Biochemist: How does a nanobody grip a site where hydrophobic side chains lie among acids and lysines, without burying a charge unpaired? The target is an ArsR family transcriptional regulator from Clostridium perfringens.

Target sequence: MPKVICCESKDNILEIAIKDKYLSLKSLGLLFKLVNNENSITNRRKLKLETLDGDTSLASAFKELQKLGYLKVERNVIEQKGKIESFYKLGIFEI

Starting nanobody: DVQLQASGGGSVQAGGSLRLSCVASQNIDDFSRLGWYRQVPGSQRERVALILEDVKLYAGSVEGRFTISRDNAKNSIYLQMNNLKPEDSAVYYCRARGLDGYWGQGTQVTVSS

Predicted structure:
């Protein structure tokens, strides 16, 4: 299950995102929820319980945040445990 | 296709000033995030300044010395660079992002001691 990490100031991320005309309102809402979950573990199933949005709408919002550079999803292999750790990294990324 | 033309680089002594300009081939109101980035050989590009509407963000190393601005009538963004230091020496790139992102050509800034 992914851990949420903010890679820069929450205030900077949100101040930029709230004025970004290419973010849909649903994606902005998802970004706010993720930022408020910094250092917590969450996933799409848990987030779905906090919204009326369906699976397709939530998946679309995740894709939009990644495309516009507000979210990176990272997976790391833990050699000693043979496990994968996942992260939701939030920021203002250039891709 | 969007083209960005950066200019205004050059050589200056420490404490000097330069103004970088970037002219877009289309209306800059079509973008959301506009910015300046810099790159030293062997490193990745780093964000120097970002402007979105009236919001401006700066890298900590340049805050108080650099100012990003835009002129929609001229389809241009600017970077005013004051009190330049040798560590500001880099190739500077402008970037414009809407749904997709575009880079300008680099302009060299060299600050001597």
């Amino acid at each position: 299950m992914p851990k949420v990490i903010c890679c820069e100031s929450k205030d900077n991320i949100l101040e930029i995102a709230i004025k970004d005309k290419y973010l849909s309102l649903k994606s902005l809402g998802l970004l706010f929820k993720l930022v408020n979950n910094e250092n917590s573990i969450t996933n799409r199933r848990k987030l779905k319980l906090e919204t009326l949005d369906g699976d397709t709408s939530l998946a679309s919002a995740f894709k939009e945040l990644q495309k516009l550079g507000y979210l990176k999803v990272e997976r790391n292999v833990i050699e000693q445990k043979g496990k994968i750790e996942s992260f939701y990294k939030l920021g203002i990324f250039e891709i | 296709d969007v083209q960005l033309q950066a200019s205004g680089g050059g050589s200056v002594q420490a404490g000097g000033s330069l103004r970088l300009s970037c002219v877009a081939s289309q209306n800059i109101d079509d973008f959301s995030r506009l910015g300046w980035y810099r790159q030293v050989p062997g490193s990745q590009r780093e964000r120097v300044a970002l402007i979105l509407e009236d919001v401006k963000l700066y890298a900590g190393s340049v805050e108080g010395r650099f100012t990003i601005s835009r002129d929609n009538a001229k389809n241009s963004i600017y970077l005013q660079m004051n009190n330049l230091k040798p560590e500001d020496s880099a190739v500077y790139y402008c970037r414009a992002r809407g749904l997709d992102g575009y880079w300008g050509q680099g302009t060299q800034v060299t600050v001597s001691s």

Structural biologist: All structures and binding outcomes here are computed predictions, not measurements. Numbering runs sequentially along each chain. Initially, the binder's CDR2 covers target Ile16, CDR1 meets the target's Asp20 to Tyr22 loop, and CDR3 pairs charges with target Lys67 and Glu94. Each variant is built on the baseline, the best design so far, and compared with it.

Biochemist: What happens with phenylalanine in place of Leu57 and glycine in place of Asp100?

Structural biologist: The variant ranks far lower. The CDR2 ring touches target Glu15 instead of Asn12, while binder Arg33 and Leu50 lose their packing against target Ile16. In CDR3, glycine removes the salt bridge to target Lys67.

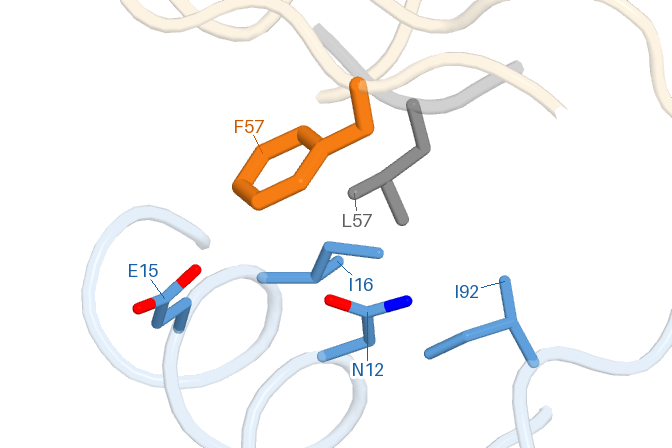
Phenylalanine (orange) in place of Leu57 (gray), with target Asn12, Glu15 and Ile16 (blue). Only one of the repeated predictions is pictured each time, with dashes for its possible hydrogen bonds; the text goes by what most predictions agree on, which may be fewer bonds.

Biochemist: And tyrosine in place of Arg33, with glutamate in place of Asp54?

Structural biologist: Predicted binding is essentially unchanged, so the baseline stays. In CDR1, tyrosine preserves arginine's packing against target Ile16 and Ile92. Position 54 loses its salt bridge to target Lys19, but binder Glu53 forms one, perhaps compensating.

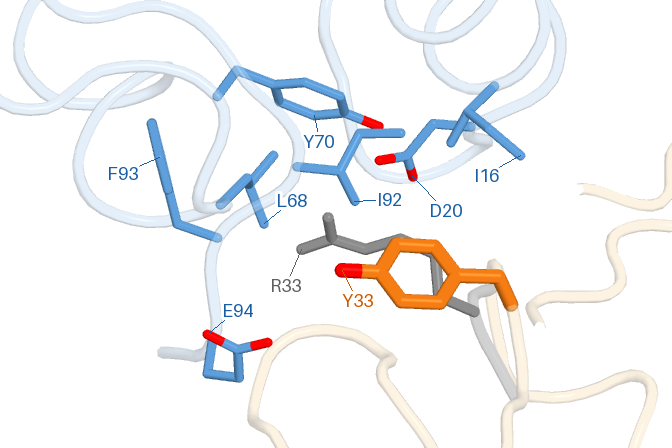
Tyrosine in place of Arg33, with target Ile16, Leu68 and Ile92.

Biochemist: What about leucine in place of Ile28, asparagine in place of Leu52 and serine in place of Arg97?

Structural biologist: It ranks about level. Position 28 makes no lasting contact either way. Asparagine in CDR2 still meets target Ile16 and Lys19, while serine trades hydrogen bonds to the target backbone for packing against its Ile95.

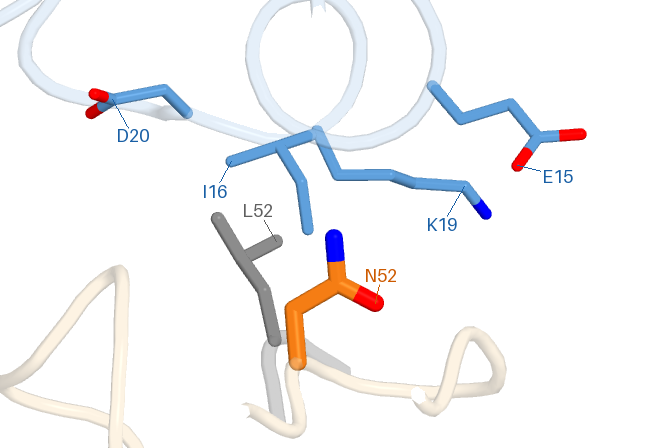
Asparagine in place of Leu52, with target Ile16, Lys19 and Asp20.

Biochemist: Arginine in place of Leu52, serine in place of Arg97 and glycine in place of Asp100?

Structural biologist: Together they are predicted to weaken binding greatly. Arginine leaves target Ile16 and bonds to the Lys19 backbone, and the bridge to target Lys67 disappears. Both losses may matter.

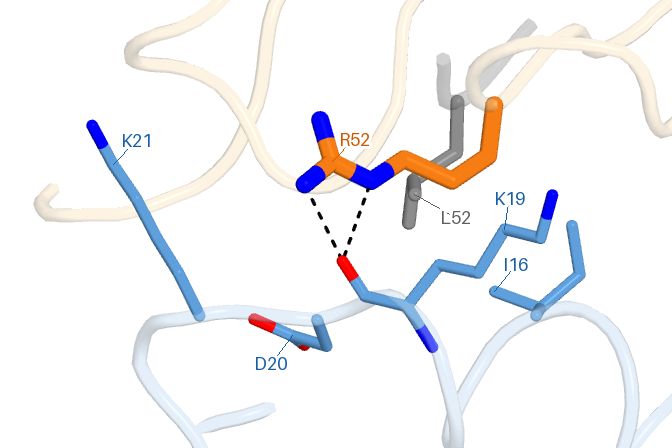
Arginine in place of Leu52, with target Ile16 and Lys19.

Biochemist: How about phenylalanine in place of both Leu52 and Leu99, with tyrosine in place of Gly98?

Structural biologist: This underperforms badly in silico. Phe52 keeps leucine's partners, but Tyr98 takes over target Tyr22, and CDR1 loses hydrogen bonds to target Asp20, Lys21 and Tyr22. A bulkier CDR3 may crowd CDR1 away.

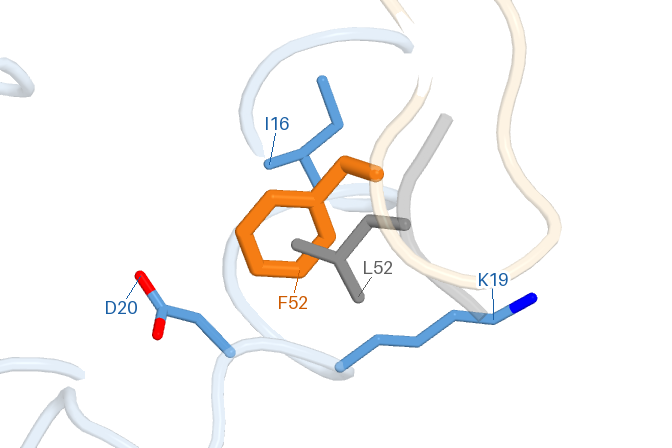
Phenylalanine in place of Leu52, with target Ile16, Lys19 and Asp20.

Biochemist: Leucine in place of Ile28, now with glutamine in place of Leu52?

Structural biologist: That ranks lower. Glutamine bonds to the target backbone at Ile16 and Lys19, but binder Ser32 releases target Asp20, and binder Arg33 changes partners. The new polar contacts apparently fail to repay the rearrangement.

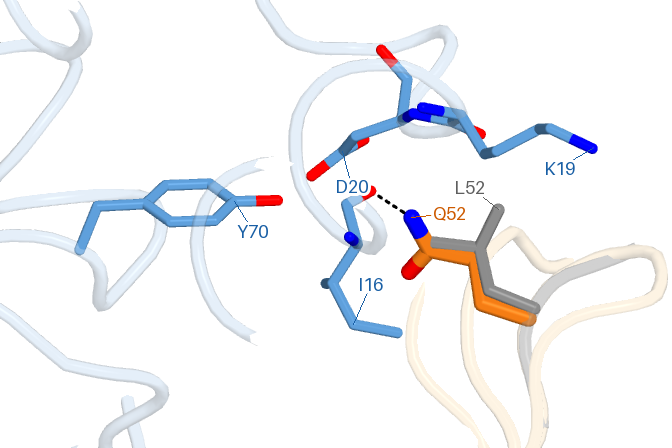
Glutamine in place of Leu52, with target Ile16, Lys19 and Asp20.

Biochemist: What follows from glycine in place of Leu57 and aspartate in place of Arg95?

Structural biologist: They are predicted to diminish binding sharply, and no reliable complex emerges. Plausibly, glycine uncovers target Ile16 while aspartate repels target Glu94, arginine's former partner.

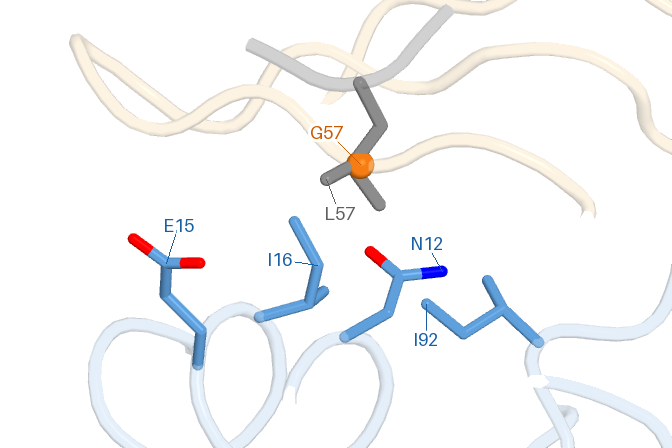
Glycine in place of Leu57, with target Asn12 and Ile16.

Biochemist: And asparagine in place of Arg33, with aspartate in place of Arg97?

Structural biologist: It ranks far lower, with the binder's placement uncertain. Both arginines reach the target backbone in the baseline, which these shorter side chains may be unable to do.

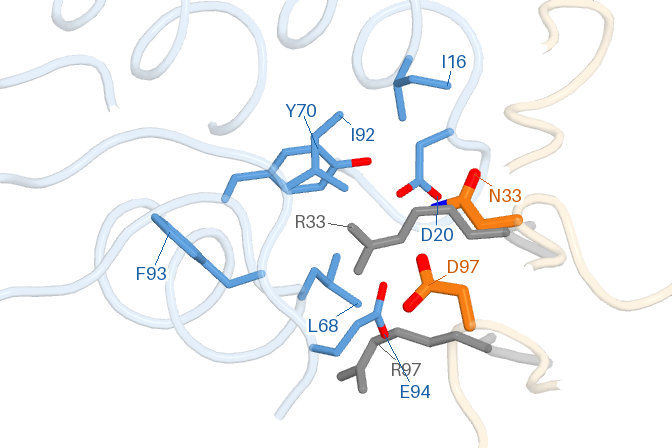
Asparagine in place of Arg33 and aspartate in place of Arg97, overlaid on the baseline's pose, with target Asp20, Leu68 and Glu94.

Biochemist: Tryptophan in place of Asp30, asparagine in place of Ser32 and threonine in place of Asp100?

Structural biologist: The variant underperforms in silico. Both CDR1 positions keep their contacts. Likelier causes are the broken bridge to target Lys67, or binder Arg33 and Leu50 no longer resting against target Ile92.

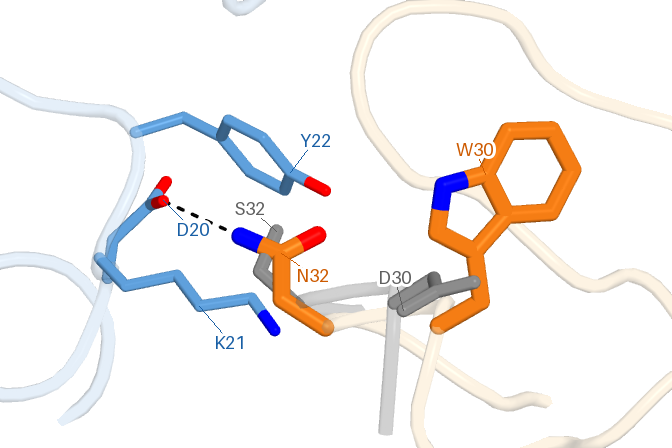
Asparagine in place of Ser32 and tryptophan in place of Asp30, with target Asp20, Lys21 and Tyr22.

Biochemist: What about serine in place of Leu52 and alanine in place of Val55?

Structural biologist: The ranking hardly moves. Serine retains target Ile16 and alanine retains target Glu15, suggesting their lost packing against target Lys19 is dispensable.

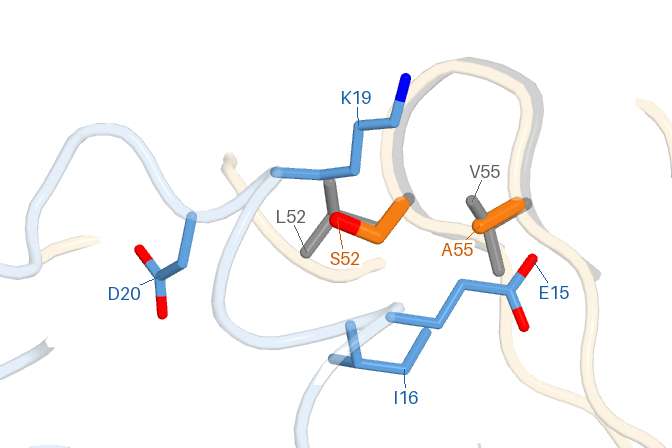
Serine in place of Leu52 and alanine in place of Val55, with target Glu15, Ile16 and Lys19.

Biochemist: Asparagine in place of Val55 and valine in place of Gly98?

Structural biologist: These are predicted to weaken binding severely. There is no dependable pose, so contacts cannot explain why, though branched valine might restrict a CDR3 shape that glycine allows.

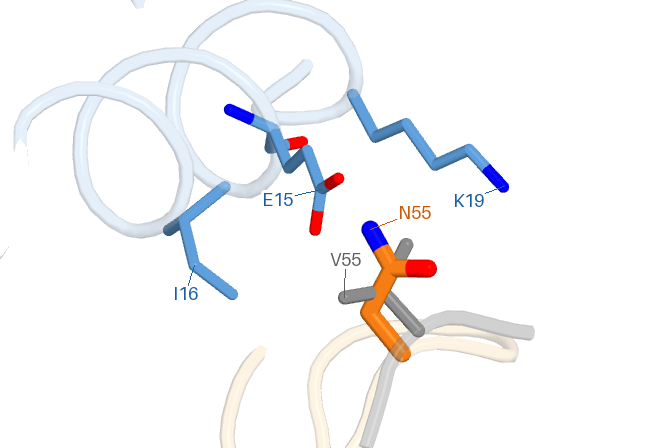
Asparagine in place of Val55, with target Glu15, Ile16 and Lys19.

Biochemist: And asparagine in place of both Leu52 and Arg95?

Structural biologist: This is predicted to strengthen binding and becomes the baseline. Asn52 touches only target Ile16, and Asn95 still contacts target Glu94, without the salt bridge. Binder Arg33 now pairs with target Asp20 and Glu94 and bonds to target Tyr70 and the Phe93 backbone. The replacements may make room for that network.

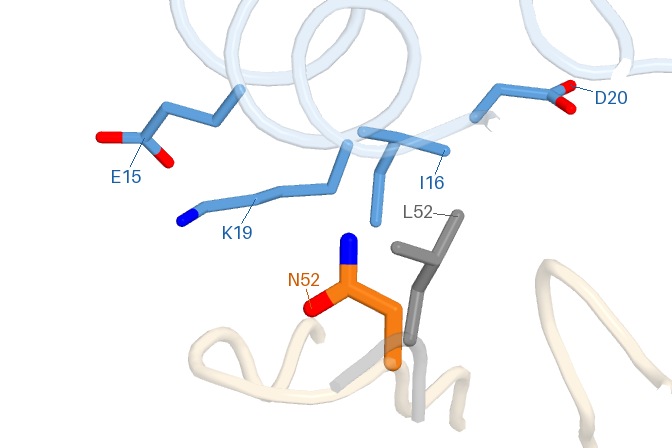
Asparagine in place of Leu52, with target Ile16, Lys19 and Asp20.

Biochemist: From there, serine in place of Glu53, asparagine in place of Leu57 and histidine in place of Arg97?

Structural biologist: It ranks much lower. Position 53 remains peripheral, but Asn57 gives up packing against target Ile16 for a hydrogen bond to Asn12. Histidine loses arginine's bridge to target Glu94, and binder Arg33 loses its salt bridges too.

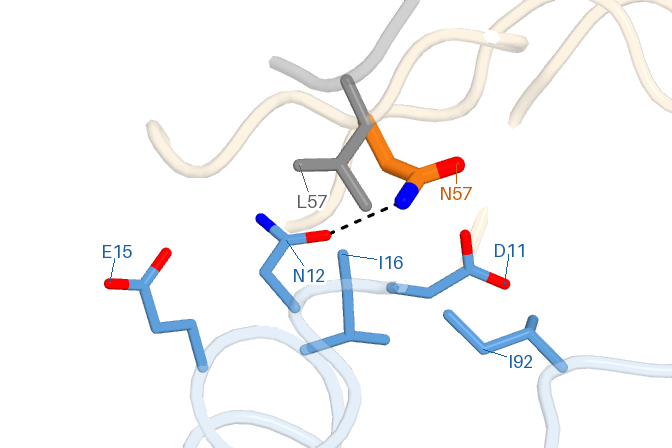
Asparagine in place of Leu57, with target Asn12 and Ile16.

Biochemist: Tyrosine in place of Leu50 and alanine in place of Arg97?

Structural biologist: The pair underperforms heavily in silico. Tyrosine in CDR2 reaches target Ile92 but no longer Ile16. Alanine cannot reproduce arginine's bonds to target Glu94 and the Lys67 backbone, and much of binder Arg33's network dissolves.

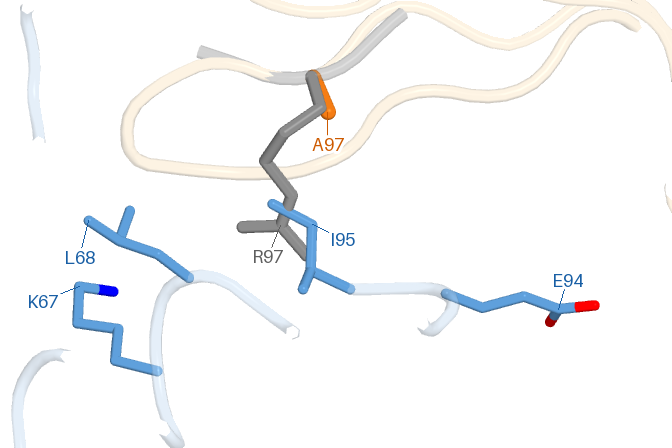
Alanine in place of Arg97, with target Lys67, Glu94 and Ile95.

Biochemist: How about glutamate in place of Asp29, serine in place of Val55 and phenylalanine in place of Gly98?

Structural biologist: They are predicted to diminish binding greatly. Glutamate keeps the backbone bond to target Lys21, and serine shifts from target Ile16 to Glu15. Phenylalanine settles against target Tyr22 while CDR1 loses its bonds to target Asp20, again suggesting crowding.

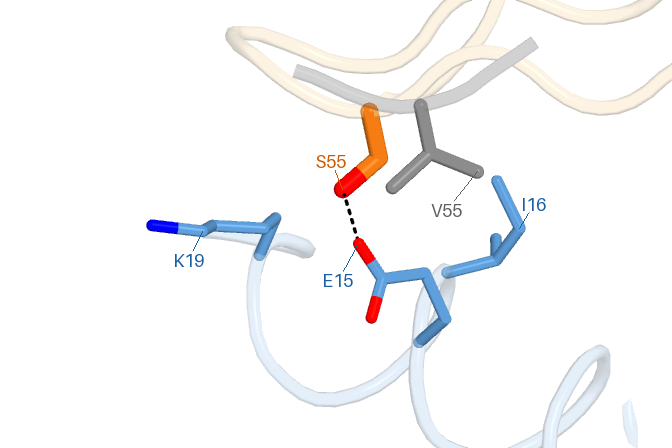
Serine in place of Val55, with target Glu15 and Ile16.

Biochemist: And tyrosine in place of Arg33, asparagine in place of Val55 and arginine in place of Leu99?

Structural biologist: This combination is predicted to boost binding and is carried forward. Tyrosine gives up arginine's polar network but covers target Ile16 as well as Ile92. Binder Arg97 now pairs with target Asp20, and framework Arg45 with target Glu94, possibly allowing extra hydrophobic contact without stranding either acid. Asn55 moves to target Glu15, and Arg99 stays against target Tyr22.

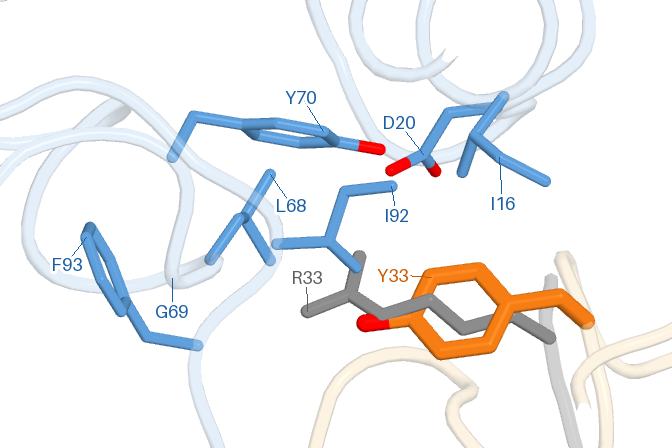
Tyrosine in place of Arg33, with target Ile16, Asp20 and Ile92.

Biochemist: Which design ranks highest overall?

Structural biologist: That one, which outperforms the start in silico with a confidently modelled interface. It carries Tyr33, Asn52, Asn55, Asn95 and Arg99: DVQLQASGGGSVQAGGSLRLSCVASQNIDDFSYLGWYRQVPGSQRERVALINEDNKLYAGSVEGRFTISRDNAKNSIYLQMNNLKPEDSAVYYCNARGRDGYWGQGTQVTVSS

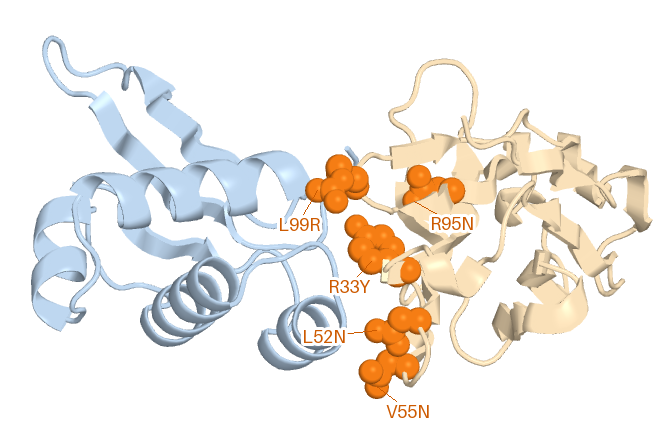
The final complex, with the target pale blue, the binder pale orange and side chains differing from the start as orange spheres.

Biochemist: So what does this target want from a binder?

Structural biologist: Every variant combines replacements, so individual preferences are inferences. The predictions favor hydrophobic cover for target Ile16 and Ile92, supplied by binder Tyr33, Leu50 and Leu57. Around that patch, they favor paired charges: binder Arg45, Arg47 and Arg97 facing target Glu94, Glu8 and Asp20, respectively, and a CDR2 acid facing target Lys19. CDR1 holds the target's Asp20 to Tyr22 loop through its backbone and Ser32.

Binder position 52 accepts leucine or compact polar residues, whereas variants with arginine, phenylalanine or glutamine there rank lower. The predictions also disfavor acids at binder positions 95 and 97, and every variant that replaces Leu57, Gly98 or Asp100.